Nanobody variants against a bacterial plasmid maintenance system killer protein

Target, plasmid maintenance system killer: MIRTIKHTGLKRLFERDETKGLPADKIKRIKAILFALETATSPEQLNLFPGARVHPLKGDLKGYWSASVSGNWRIIFRYDEGDVYDVDLVDYH

Starting nanobody, numbered sequentially along the chain: EVQLVESGGGVVQPGGSLRLSCAASGFTSNNFFMYWYRQAAGIERELIASISYTGPTFYVDSVKGRFTISRDNSENTMYLQMNSLRAEDTGLYYCAARDLVHLSDGQRVYWGQGTLVTVSS

Co-folded model of the target and the binder:
């Protein structure tokens, strides 16, 4: 289950279905990824989405995972025994 | 107060169908996720299907293509259509719901009492 969300736009979408502050053309995929995180038993289950490229992160983000939304947009999160923490939406430029 | 009440369990032959219902009451909004869990004898309760209030659904591999989760907001009821039932589907089926109001204040998961499904010849 998702326990904490860092990104304010993701939090609004998850809790209330509000799309403010998010890329409009990516809302459907973001919703699907968030719900998969809510119900997933492992981070690798997100690889059901084409191009998600789910992988663990290294260095300063050790313990985090990355899933591609599209282009340079990523959802990153920590995973611990079936729970998901610190969900964030980042754009790598 | 939040209540979840399951119904529709029973005895069915292999290859048969059942439709489970979960009536939800006491929520202040539709902003809750709903889940079906299954517990076989001597095994931990397992998630089998879930539905978001925003549309997305999830199924574990063992039920994909056989089970369909749906939600009727006018009756505040979730359904599980179970087709092509197998002996390994035998168990106690629980409805659960997660209220998303005040995510930062902690979240509550509510459970029903369960409904028994027996698949035997």
């Amino acid at each position: 289950m998702i326990r904490t969300i860092k990104h304010t736009g993701l939090k609004r979408l998850f809790e209330r279905d509000e799309t403010k502050g998010l890329p409009a053309d990516k809302i459907k995929r973001i919703k699907a990824i968030l719900f998969a995180l809510e119900t997933a038993t492992s981070p690798e289950q997100l690889n059901l989405f084409p191009g998600a490229r789910v992988h663990p992160l290294k260095g300063d983000l050790k313990g985090y995972w990355s899933a591609s939304v599209s282009g340079n947009w990523r959802i990153i999160f920590r995973y611990d025994e079936g729970d998901v923490y610190d969900v964030d939406l980042v754009d790598y430029h | 107060e939040v209540q979840l009440v399951e119904s529709g369990g029973g005895v069915v032959q292999p290859g048969g169908s059942l439709r489970l219902s979960c009536a939800a009451s006491g929520f202040t909004s539709n902003n809750f996720f709903m889940y079906w869990y299954r517990q076989a004898a001597g095994i931990e309760r397992e998630l089998i299907a879930s539905i978001s209030y925003t549309g997305p659904t999830f199924y574990v591999d063992s039920v994909k293509g056989r089970f369909t989760i749906s939600r009727d907001n006018s009756e505040n009821t979730m359904y599980l259509q179970m087709n092509s039932l197998r002996a390994e589907d035998t168990g106690l089926y629980y409805c659960a719901a997660r209220d998303l109001v005040h995510l930062s204040d902690g979240q509550r998961v509510y459970w029903g009492q369960g409904t028994l499904v027996t698949v035997s010849s």

All structures and binding outcomes here are computed rather than measured.

Step 1. The swap N31->R changes a CDR1 asparagine that hydrogen-bonds to the backbone of target E15. With the arginine introduced, the predicted complex is about as tight as before. R31 gives up the bond and rests against target R16, possibly an even trade. The starting design remains the running best.

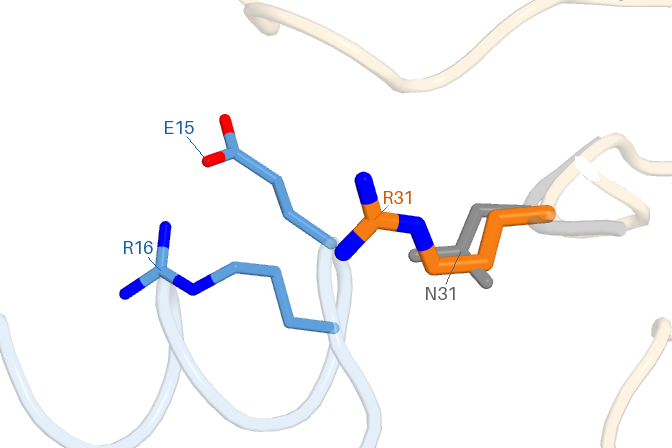
N31->R near target E15 and R16, with the old side chain gray, the new one orange and target residues blue. Dashes in these pictures mark polar contacts in a single prediction; the text goes by what most predictions agree on, which may be fewer bonds.

Step 2. Y35->N replaces a CDR1 tyrosine that lies against target M1 and hydrogen-bonds to target E38. Predicted affinity after the swap is greatly reduced, so Y35 stays. The nanobody can no longer be placed reliably on the target. Asparagine is probably too short to reach both partners.

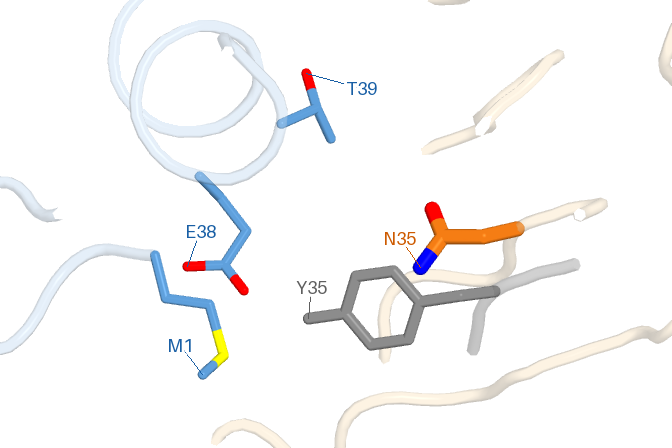
Y35->N with target M1, E38 and T39.

Step 3. Y53->W alters a CDR2 tyrosine that hydrogen-bonds to the target backbone from F14 to D17 and leans on D17. The variant should bind far less tightly than the running best and is dropped. No dependable binding geometry emerges. Tryptophan is bulkier and lacks the hydroxyl, so it likely cannot reproduce those bonds.

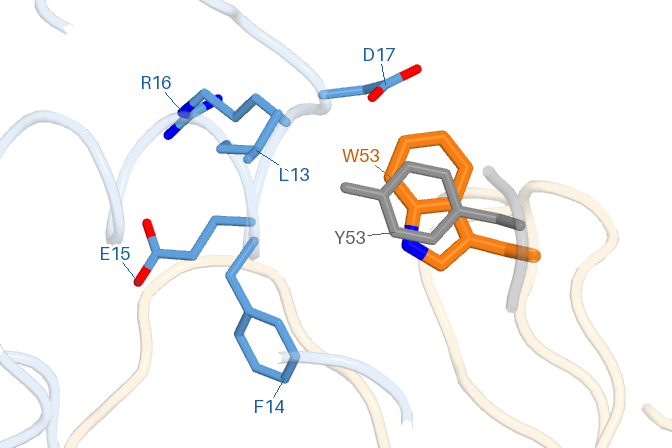
Y53->W with target residues L13 through D17.

Step 4. N31->W puts a large ring in place of the CDR1 asparagine bonded to the backbone of target E15. Modelled binding seems far weaker than for the running best, which keeps N31. The bound arrangement is uncertain. Since flexible arginine is tolerated here, rigid bulk is a likelier cause than the missing bond.

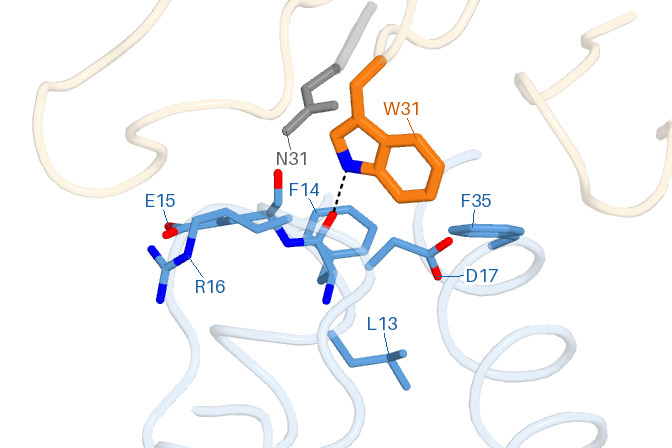
N31->W with target L13 through D17 and F35.

Step 5. L100->V shortens a CDR3 side chain that sits against target F14. When valine is introduced, the predicted complex is tighter, and this variant becomes the running best. V100 still meets F14, and binder P56 now touches target K31. The smaller side chain may let the loops settle better, though the contacts alone do not establish this.

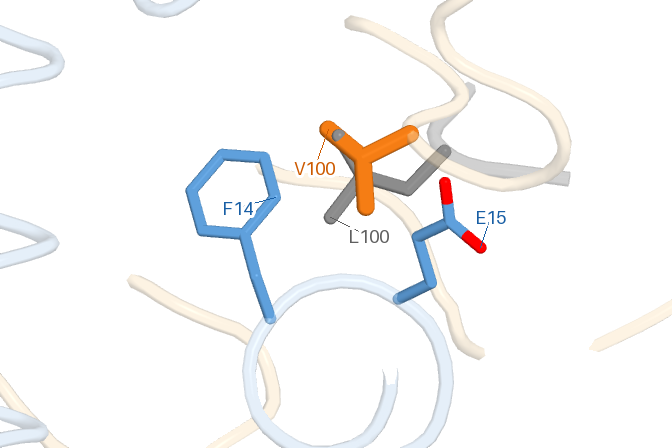
L100->V with target F14 and E15.

Step 6. T54->W enlarges a CDR2 residue that touches target D17 and K31. Computed affinity improves, and W54 joins V100 in the running best. The tryptophan keeps both contacts, adds target L13, F14 and L34, and hydrogen-bonds to the L13 backbone. Binder Y53 trades its backbone bond with target E15 for one with L13. The indole probably covers a hydrophobic patch beyond threonine's reach.

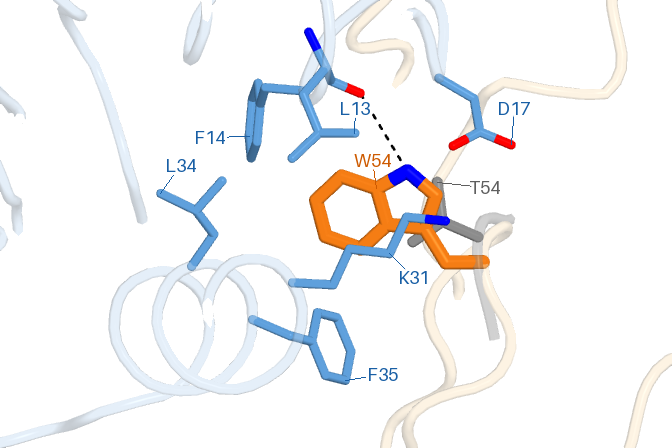
T54->W with target L13, F14, D17, K31 and L34.

Step 7. F33->Y adds a hydroxyl to the CDR1 ring nestled among target F14, F35 and E38. This variant is expected to bind much less tightly than the running best and is set aside. Y33 keeps those neighbours and bonds to the F14 backbone, but binder W54 shifts from target L13 and L34 toward F35. The hydroxyl may crowd an already snug site.

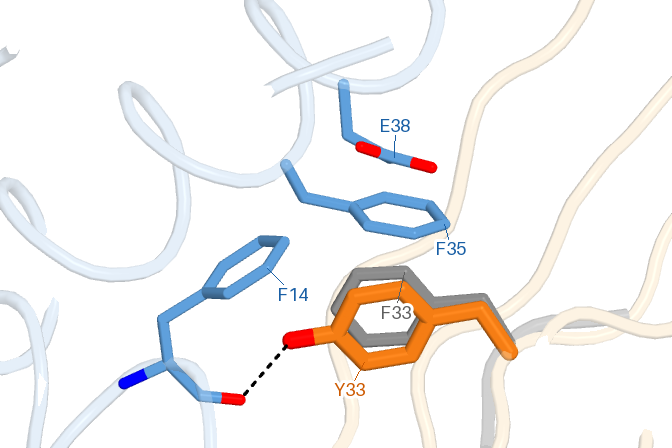
F33->Y with target F14, F35 and E38.

Step 8. F33->A removes that same ring from between target F14, F35 and E38. Predicted binding strength is far below that of the running best, so F33 stays. The nanobody has no well-defined position on the target. A methyl group presumably leaves a cavity where aromatic surfaces had met.

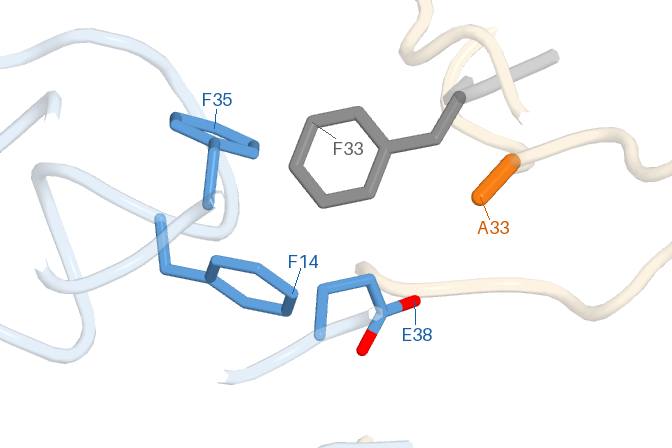
F33->A with target F14, F35 and E38.

Step 9. V100->Y places an aromatic residue at the CDR3 position touching target F14. With tyrosine there, the modelled complex is much weaker, and V100 is retained. Y100 contacts target F14 and E38 and hydrogen-bonds to E38, while binder L103 loses touch with target T4. Valine outranks both leucine and tyrosine, suggesting that space is limited and an added bond cannot offset the bulk.

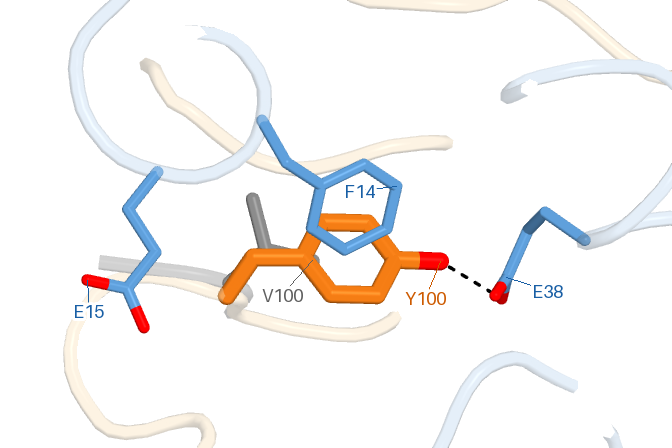
V100->Y with target F14, E15 and E38.

Step 10. L103->N replaces a CDR3 leucine that touches target R3, T4, I5, F14 and E15 and bonds to E15 through its own backbone. Predicted affinity is essentially unchanged, and the running best keeps L103. N103 exchanges those contacts for a hydrogen bond to the backbone of target R3. The contacts do not explain why losing so much packing costs so little.

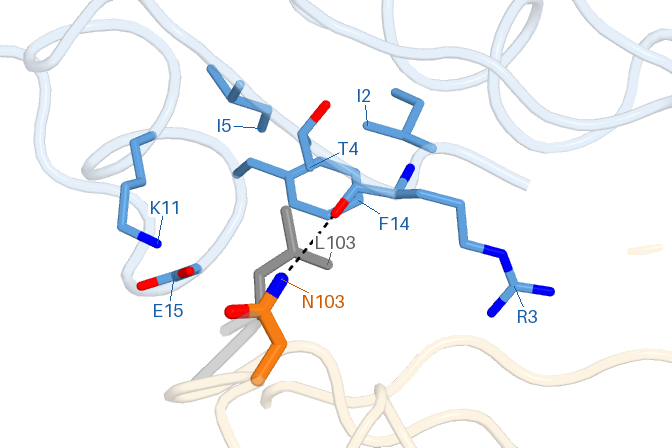
L103->N with target R3, T4, I5, F14 and E15.

Step 11. F58->Y adds a hydroxyl to a CDR2 ring resting on target T39. The variant should bind about as well as the running best and is not carried forward. Y58 rests on T39 too, and its hydroxyl apparently finds no useful partner.

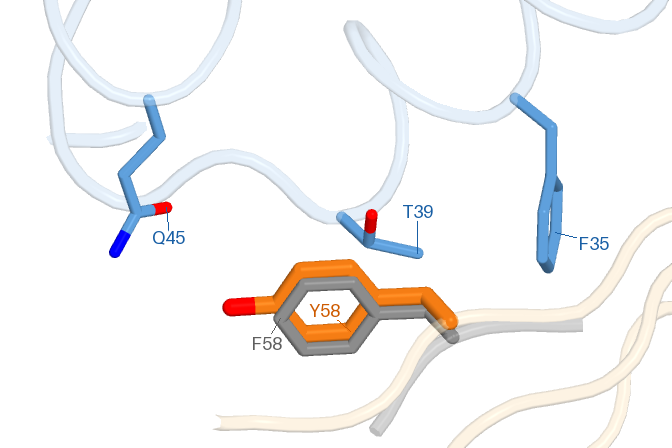
F58->Y with target F35, T39 and Q45.

Step 12. S52->M lengthens a small CDR2 residue lying against target F35. Computed binding seems far weaker than for the running best, so S52 stays. M52 reaches target F35 and E38, but binder F33 loses its contact with F35, and binder Y53 and W54 lose their bonds to the target L13 backbone. Methionine likely pushes its neighbours out of place.

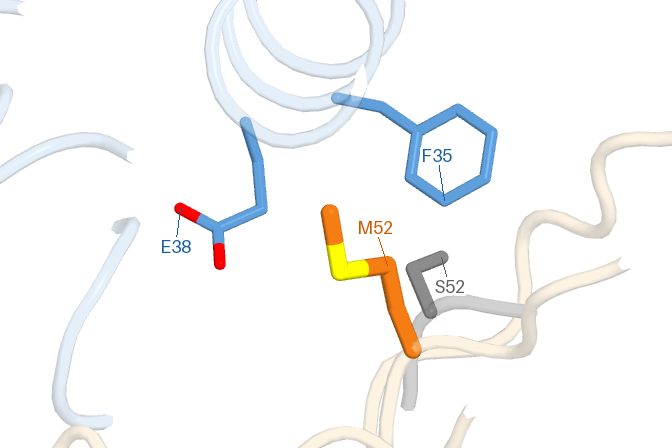
S52->M with target F35 and E38.

Step 13. F58->R exchanges the CDR2 ring on target T39 for a long, charged side chain. Once arginine is introduced, the predicted complex is tighter, and R58 joins W54 and V100 in the running best. It lies along the target's helical residues F35, A36 and T39 and hydrogen-bonds to T39. Its flexible stem and polar tip probably follow this surface better than either aromatic ring does.

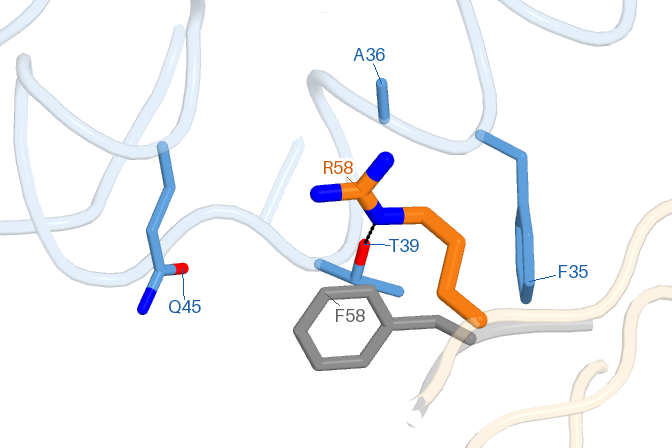
F58->R with target F35, A36, T39 and Q45.

Step 14. W54->V shrinks the CDR2 residue that now touches target F14, D17, K31 and F35 and bonds to the L13 backbone. Expected affinity falls steeply, and W54 is kept. V54 reaches only D17 and K31, and binder Y53 also loses its bond to target L13. Like threonine, valine appears too small to span this site.

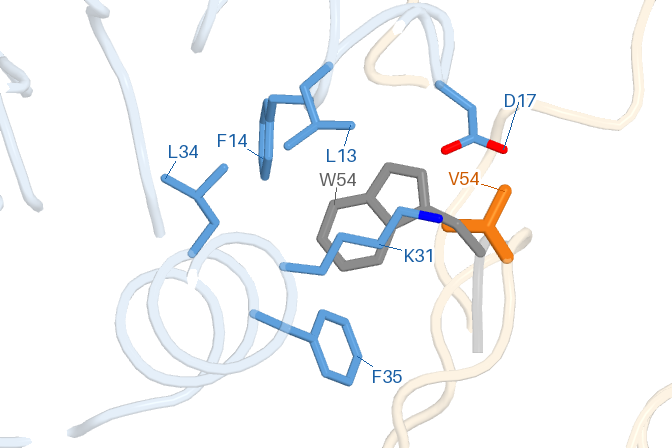
W54->V with target L13, F14, D17, K31 and F35.

Step 15. F33->A, now alongside R58, strips away the CDR1 ring that contacts target F14, F35 and E38. The variant should bind far less tightly than the running best and is discarded. As in step 8, no reliable complex is modelled, which suggests that R58 cannot compensate for the missing ring.

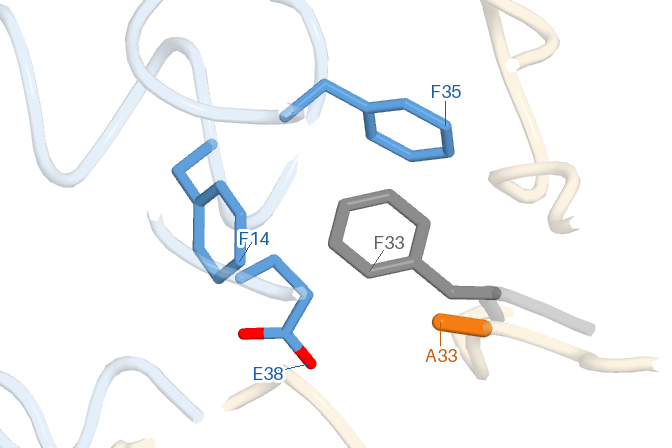
F33->A with target F14, F35 and E38.

Step 16. F32->Y changes a CDR1 residue with no consistent target contact. Predicted binding strength seems level with the running best, which keeps F32. Y32 makes no lasting contact either, although binder R58 picks up target L48. The hydroxyl probably sits too far from the target to matter.

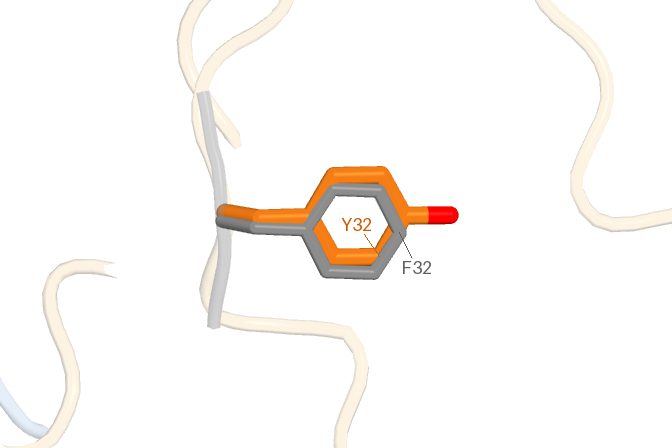
F32->Y, with no target residue close enough to be drawn.

Step 17. F33->Y, this time with R58 present, extends the CDR1 ring held by target F14, F35 and E38. With the hydroxyl added, the computed complex is much weaker, and the running best stands. Y33 again keeps its neighbours and bonds to the F14 backbone, while binder Y53 loses its bond to target L13. In both backgrounds, fitting the hydroxyl seems to disturb CDR2.

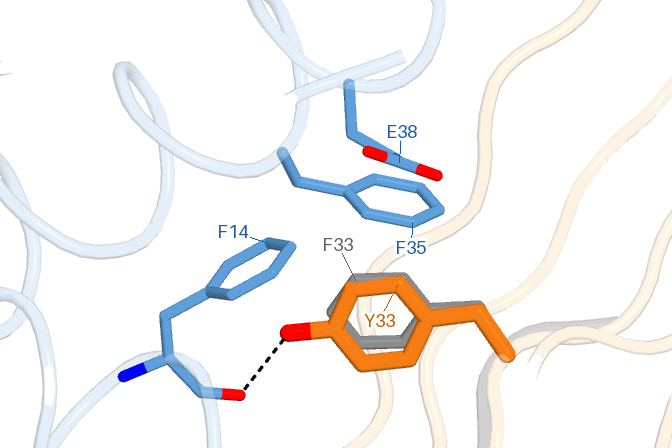
F33->Y with target F14, F35 and E38.

The overall best design carries T54->W, F58->R and L100->V. It is predicted to bind far more tightly than the starting nanobody, and its interface is modelled with confidence.

Final sequence: EVQLVESGGGVVQPGGSLRLSCAASGFTSNNFFMYWYRQAAGIERELIASISYWGPTRYVDSVKGRFTISRDNSENTMYLQMNSLRAEDTGLYYCAARDVVHLSDGQRVYWGQGTLVTVSS

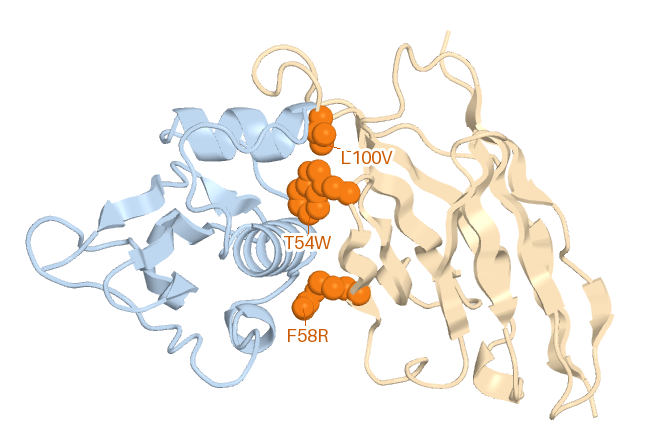
The whole final complex, with the target pale blue, the nanobody pale orange and side chains that differ from the start as orange spheres.

The predictions favor a binder that covers the target's helical residues F14 and F35 with closely fitted side chains and hydrogen-bonds to the groups around them. In CDR1, that means phenylalanine at 33 and a tyrosine at 35 that reaches target M1 and E38. In CDR2, it means tyrosine at 53 and tryptophan at 54 along the target's L13 to D17 stretch, with arginine at 58 bonding to target T39. In CDR3, compact valine suits position 100. Binder R98 forms a modelled salt bridge with target E38, but no swap tests its importance.

The predictions disfavor shrinking binder positions 33, 35 or 54, adding bulk at 52 or 100, placing tryptophan at 31 or 53, and adding even a hydroxyl at 33. Arginine at 31, tyrosine at 32 and asparagine at 103 are tolerated without clear gain. Near target F14, fit appears to come first, since tyrosine at binder position 33 or 100 adds a hydrogen bond yet sharply lowers predicted affinity.